# Fitting a nanobody to a helical face of a bacterial isomerase

A glutamate stands out at one edge of this site, a charged side chain beside a helical surface rich in alanine and serine. The target is 5-carboxymethyl-2-hydroxymuconate Delta-isomerase from Pseudomonas aeruginosa, and the binder is a 126-residue nanobody. All structures and changes in binding described here were computed, and none was measured.

Target sequence: MPHLVIEATANLRLETSPGELLEQANAALFASGQFGEADIKSRFVTLEAYRQGTAAVERAYLHACLSILDGRDAATRQALGESLCEVLAGAVAGGGEEGVQVSGGEEGVQV

Starting nanobody: EVQLLESGGGLVQAGDSLRLSCAASGRTSSLKQTGWFRQAPGKEREFVAAINLKGGTTYYADSVKGRFTISRDNAKNTVYLQMNSLKPEDTAIYYCAAPLFASSRYYYLERAYLYWGQGTQVTVSS

Backbone model:
Amino acid sequence: MPHLVIEATANLRLETSPGELLEQANAALFASGQFGEADIKSRFVTLEAYRQGTAAVERAYLHACLSILDGRDAATRQALGESLCEVLAGAVAGGGEEGVQVSGGEEGVQV
Amino acid sequence: EVQLLESGGGLVQAGDSLRLSCAASGRTSSLKQTGWFRQAPGKEREFVAAINLKGGTTYYADSVKGRFTISRDNAKNTVYLQMNSLKPEDTAIYYCAAPLFASSRYYYLERAYLYWGQGTQVTVSS
């Protein structure tokens, strides 16, 4: 069953609320045709401690990790990741300006 | 909480033009994209055109490229479909629709769209 976790550094400025972002992410996963609507589960986590890189600059990031069952090919997994990244980028103030990084990932989990 | 209302349909002759409007109301600040779909009698509903409301990127079905133009007026919360060089094959009910998110990958898929208008009839006689 698909599980999505979105993690955001506490200093990140979002244009959408966490709840709205989760709704949009679930909609993107459903649009992919890969999952039943009711099977998509997502949550948002604000990171209290975080660090990006080694430079002495303030940075923020947003990351999504999608956990899905094995059996999908690489092209399908890539499309899921790209669609989620598009959603995340749309939620960030300034659309991923310097100092803000938007990324997504996926992994298989057998049940 | 977003309502969409189409207008501008009607009966025209082949070669004529029509402009459809899709007026949005409610929580319109959440709209990121608007699409047009159409359904001819006895056929499945098909994608026509879509527009990203922020950047203005447009998408078209091959069957309408060069003839139809989608545009937006964000101040009026309205999206337009200018249909030129109409053919009898363009006869259909035209629906505007909006998804929860803008997508460069899923803009043509009905399941990506959550909000739908009631439709407006376009009839093109030969």

Numbering runs sequentially along each chain and follows no antibody scheme. At the start, the nanobody met the target through CDR3. Its S104 hydrogen-bonded to that glutamate, target E86, while L100, F101, R105, Y106 and R111 spread over two helical stretches of the target, around residues 23 to 32 and 79 to 87. Every mutation was made in the nanobody, and each trial was compared with the working design, the best one up to that point.

## Trial 1: R105L

R105 in CDR3 lay against target A79 and formed a salt bridge with target E82. With leucine there, predicted affinity was higher, and this became the working design. L105 gave up the salt bridge, kept A79 and reached target S83, while F101 lost contact with target Q24. An exposed ion pair often earns little, and covering these small helix residues with a compact hydrophobic group was probably worth more.

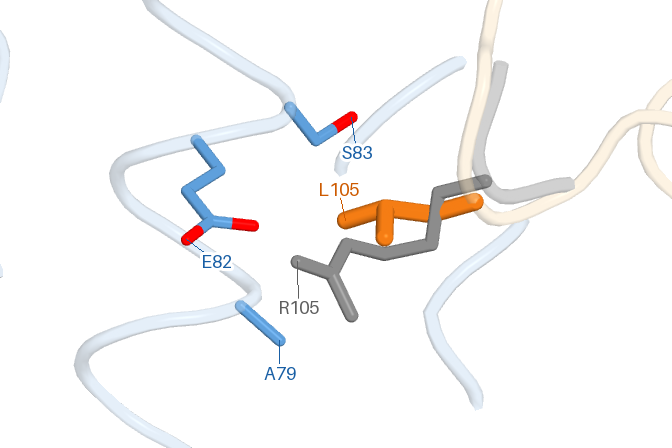
R105L beside target A79, E82 and S83, with the old side chain gray, the new one orange and target residues blue. The close-ups each come from a single predicted structure, whose polar contacts are dashed; the text goes by what most predictions agree on, which may be fewer bonds.

## Trial 2: F101L

The ring of F101 in CDR3 bridged the two helices, resting on target A27, A28 and V87. Leucine was predicted to weaken binding greatly, and F101 stayed. The mutant could not be placed reliably on the target. Hydrophobicity alone seemed insufficient here, perhaps because a broad ring covers this shallow surface better than a branched chain.

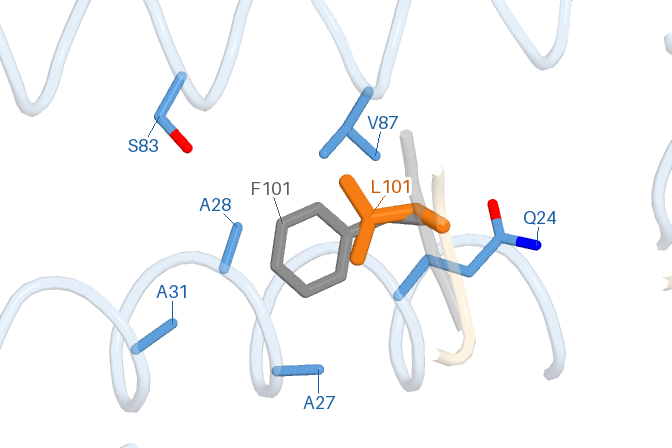
F101L with target Q24, A27, A28, A31, S83 and V87.

## Trial 3: F101V/L105Y/Y106E

These mutations replaced F101, on target A27, A28 and V87; L105, on target A79 and S83; and Y106, on target A31, S32 and S83. The variant ranked lower and was dropped. V101 touched target Q24 and V87 but neither alanine, and Y105 shifted to target E82 and E86. E106 kept A31 and hydrogen-bonded to S83 and the S32 backbone. Those bonds may not have repaid the lost nonpolar cover, though no single mutation could be blamed.

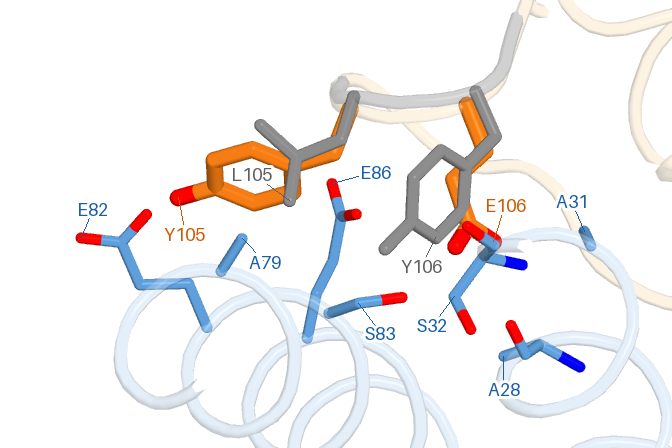
Y106E and L105Y with target A31, S32, A79, E82, S83 and E86.

## Trial 4: L100Y/S104T/L105M

L100 lay along target E23, Q24 and A27, with a backbone hydrogen bond to Q24. S104 bonded to target E86, and L105 covered target A79 and S83. Predicted affinity fell, so the working design stood. T104 and M105 preserved their predecessors' contacts and added packing against target E86 and E82 respectively, and F101 regained Q24. Y100, however, retained only E23, making it the likeliest culprit, although it was not tested alone.

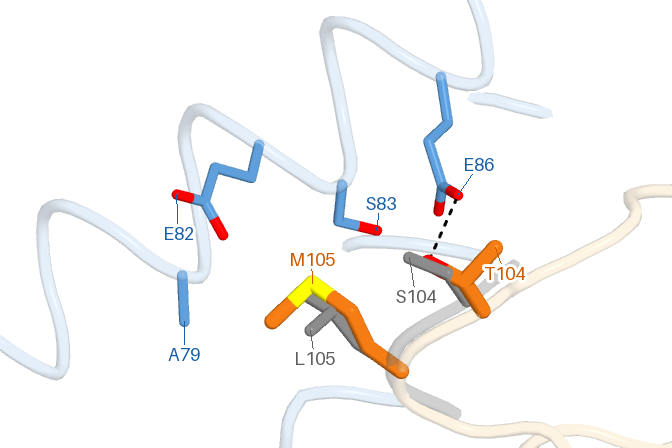
L105M and S104T with target A79, E82, S83 and E86.

## Trial 5: S103A

S103 in CDR3 only grazed target E86. Alanine was predicted to bind more weakly and was not kept. It grazed E86 just as serine had, so the contacts offered no explanation.

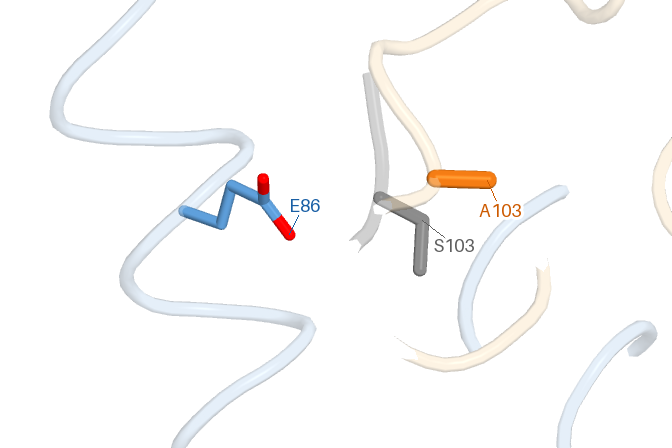
S103A near target E86.

## Trial 6: S103G

The same serine, at the fringe of target E86, next lost its side chain entirely. Predicted affinity was essentially unchanged, and S103 remained. G103 stayed marginal, while L105 picked up target E82 and L100 lost its packing against target Q24. The hydroxyl therefore looked dispensable. Since glycine was tolerated and alanine was not, backbone preference may matter here.

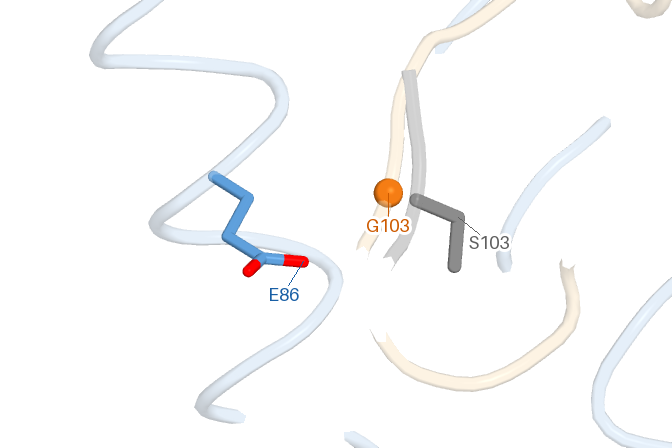
S103G near target E86.

## Trial 7: Y106S/R111P

Y106 covered target A31, S32 and S83. R111, later in CDR3, lay against target F30, A31 and G33 and hydrogen-bonded to the A31 backbone. The double mutant ranked far lower and was discarded. No dependable model of the complex emerged. Two large contact residues had gone at once, and proline may also have distorted the loop.

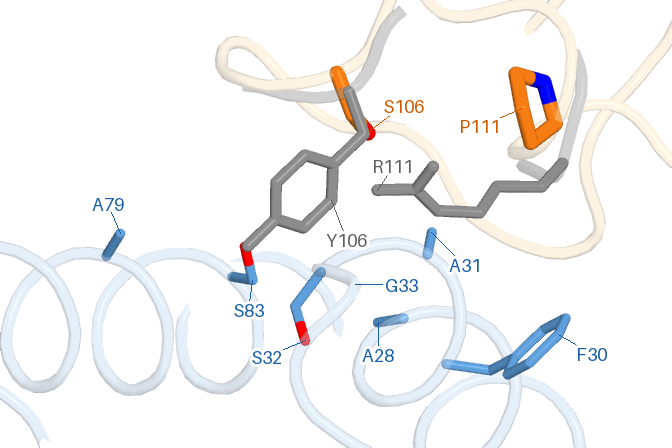
Y106S and R111P with target F30, A31, S32, G33 and S83.

## Trial 8: Y106V

This time Y106 alone was changed, at its seat on target A31, S32 and S83. Valine was predicted to weaken binding sharply, and the tyrosine was retained. V106 reached only A31, and a new contact between L105 and target E82 did not compensate. The position apparently needed a side chain large enough to span both helices.

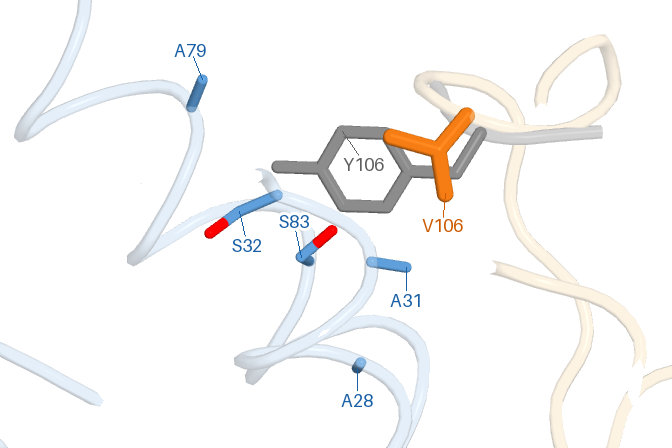
Y106V with target A28, A31, S32, A79 and S83.

## Trial 9: S103K/S104T

S103 skirted target E86, while S104 held it through backbone and side-chain hydrogen bonds. Predicted affinity was much lower, and neither mutation was kept. The binding mode became too uncertain to read contacts from. Threonine had preserved the E86 bonds in trial 4, so suspicion fell on lysine, which may be too bulky for this part of the loop despite the nearby negative charge.

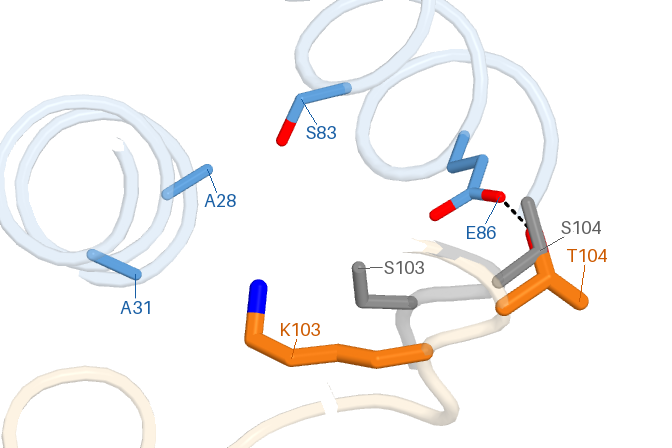
S104T and S103K with target A28, A31, S83 and E86.

## Trial 10: K32M

Nanobody K32, in CDR1, made only glancing contact with target T16, Q24 and G90. The methionine variant ranked about level with the working design and was not adopted. M32 merely brushed Q24, which F101 also touched again. The lysine's charge seemed to contribute little at this peripheral position.

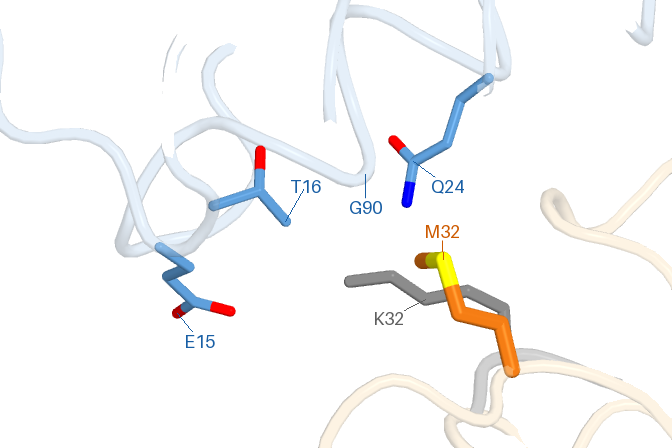
K32M with target E15, T16, Q24 and G90.

## Trial 11: F101V/S103N

F101 rested on target A27, A28 and V87, and S103 was just within reach of target E86. The pair was predicted to weaken binding and was set aside. V101 again touched target Q24 and V87 without the alanines. N103 gained a hydrogen bond to target S83, and R111 moved its backbone partner from target A31 to F30. As in trial 3, a new polar contact apparently failed to offset the missing ring.

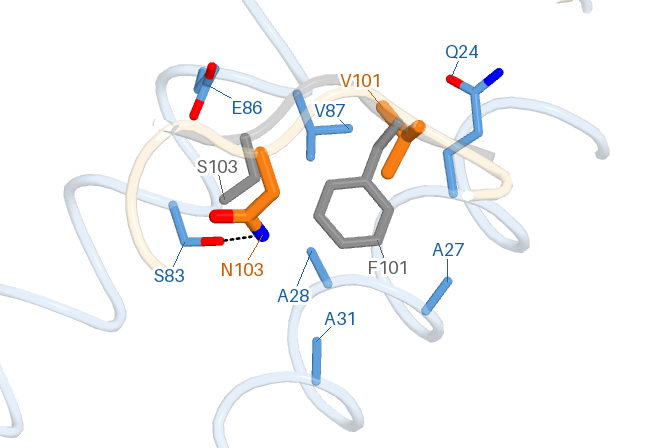
F101V and S103N with target Q24, A27, A28, S83, E86 and V87.

## Trial 12: S104F/L109T

S104 was hydrogen-bonded to target E86, whereas L109, also in CDR3, scarcely met target A31. This design was predicted to bind far more weakly and went no further. F104 kept the backbone bond and leaned on E86, but had no hydroxyl to offer it. T109 remained marginal, and R111 exchanged the backbone of target A31 for those of F30 and F35. Replacing a hydrogen-bond donor with a ring beside a carboxylate was the more plausible cost.

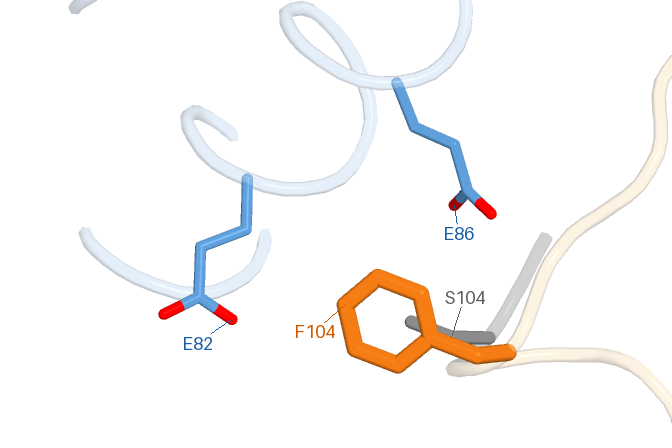
S104F with target E82 and E86.

## Trial 13: P99A/F101V

P99 in CDR3 had no persistent target contact, while F101 sat on target A27, A28 and V87. Predicted affinity dropped steeply, leaving the working design unchanged. A99 made no lasting contact either. V101 reached all the ring's partners plus target Q24, yet L100 lost its packing on Q24 and A27, and Y106 lost target S83. The loop may have resettled around the smaller valine at its neighbors' expense, with the proline's part unresolved.

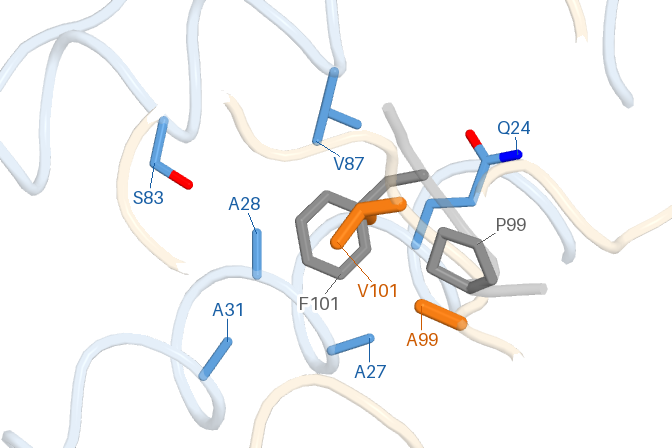
F101V and P99A with target Q24, A27, A28, A31, S83 and V87.

## Trial 14: S30R/L100I

Nanobody S30, in CDR1, had no steady partner, and L100 lay along target E23, Q24 and A27. Together the mutations were predicted to strengthen binding, and both entered the working design. R30 formed a salt bridge with E23, while I100 reproduced the leucine's contacts, including the backbone bond to Q24. The added ion pair was the visible gain and cost no existing contact, though a better fit by isoleucine could also have helped.

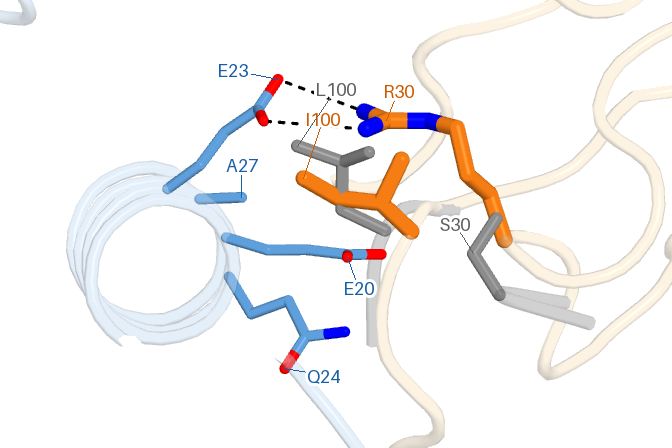
L100I and S30R with target E20, E23, Q24 and A27.

## Trial 15: S103K/R111Y

S103 still hovered near target E86, and R111 now lay against target A31 and G33. The variant ranked much lower and was rejected. Its position on the target could not be established with confidence. Both designs carrying K103 had ended this way, as had both lacking R111, so either mutation could have been responsible.

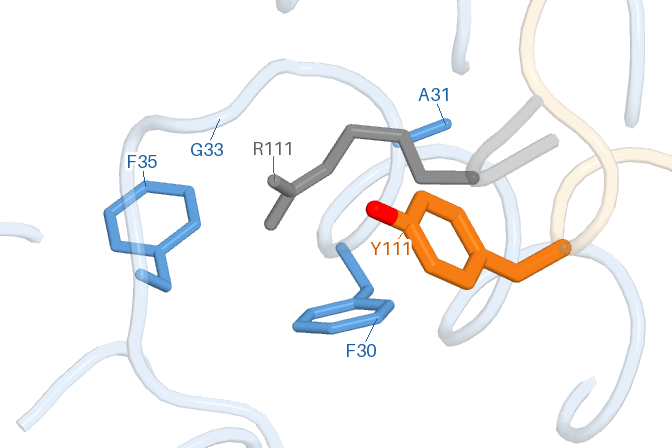
R111Y with target F30, A31, G33 and F35.

## Trial 16: R30S/Q33E/I100L

This trial reversed R30, paired with target E23, and I100, on target E23, Q24 and A27. It also changed nanobody Q33, a CDR1 residue with no steady contact. Predicted affinity was lower, so R30, Q33 and I100 stayed. S30 only brushed target E20, L100 matched the isoleucine's contacts, nanobody E33 found no partner, and R111 lost target G33. This supported a role for the salt bridge, although adding negative charge near an acidic site may also have hurt.

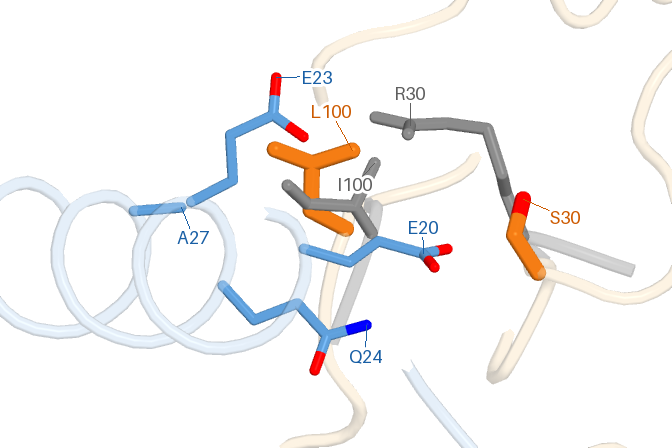
I100L and R30S with target E20, E23, Q24 and A27.

## Trial 17: T57I

T57 in CDR2 made no sustained contact with the target. Isoleucine left predicted binding about where it was and was not carried forward. I57 was equally uninvolved, consistent with a position outside the interface.

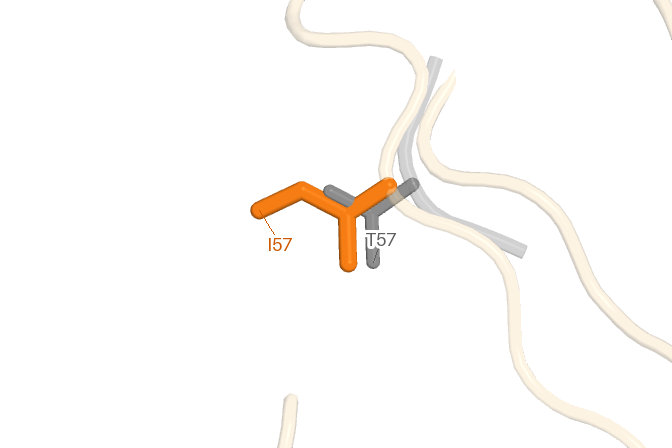
T57I, with no target residue close enough to be drawn.

## Trial 18: L31I/P99A/L109T

Nanobody L31 in CDR1 and P99 in CDR3 had no stable target contacts, and L109 only grazed target A31. The triple mutant was predicted to bind more tightly and became the working design. None of the new residues gained a contact, but R111 added a hydrogen bond to the backbone of target F35. An indirect adjustment of the loops was possible, though it could not be assigned to one mutation. P99A and L109T had each appeared in much lower-ranking designs, which suggested that F101V and S104F had driven those losses.

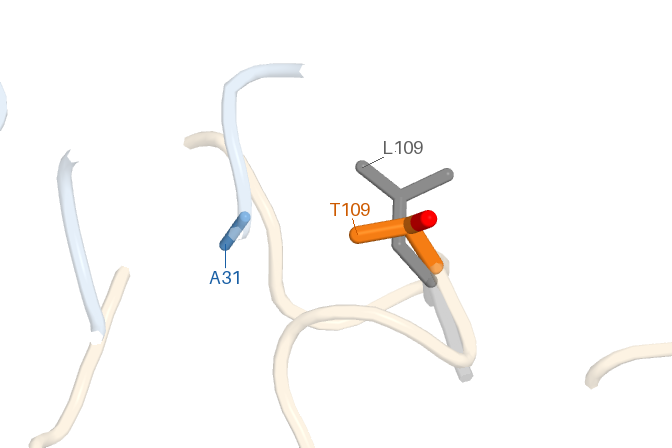
L109T near target A31.

## The final design and what the target wants

The design from trial 18 was the best overall, with far higher predicted affinity than the start and a confidently modelled interface. It carried S30R/L31I/P99A/L100I/R105L/L109T.

Final nanobody: EVQLLESGGGLVQAGDSLRLSCAASGRTSRIKQTGWFRQAPGKEREFVAAINLKGGTTYYADSVKGRFTISRDNAKNTVYLQMNSLKPEDTAIYYCAAAIFASSLYYYTERAYLYWGQGTQVTVSS

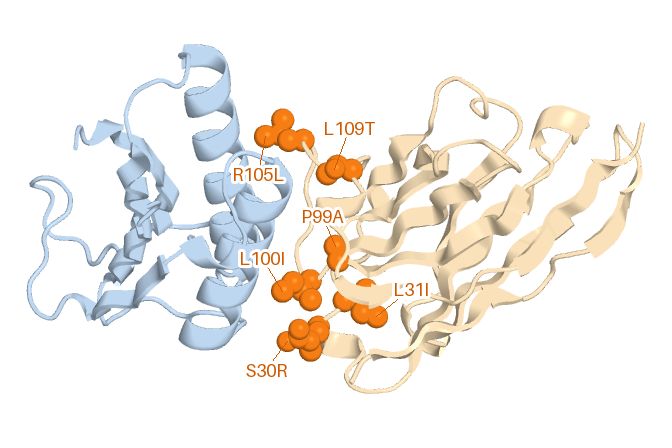
The final complex, with the target pale blue, the nanobody pale orange and side chains that differ from the start as orange spheres.

The predictions favored a hydrophobic CDR3 laid across the small residues of both helices. Its center was aromatic, with F101 on target Q24, A27, A28 and V87, and Y106 on target A31, S32 and S83. Aliphatic side chains suited the flanks: isoleucine or leucine at 100 along target E23, Q24 and A27, and leucine at 105 over target A79, E82 and S83.

Around this core, the favored contacts were polar. A small hydroxyl side chain at 104 engaged target E86, and R111 bonded to the backbone of target F30 and F35. Nanobody R30 paired with target E23, and the final model also showed the unmutated K54 of CDR2 paired with target E15. Charge pairing was not always preferred, since leucine outranked the salt-bridging arginine at 105.

Above all, the predictions argued against shrinking either aromatic residue. They also favored keeping serine or glycine at 103 and, on the less direct evidence of combined mutations, avoiding lysine there, rings at 100 or 104, and replacement of R111.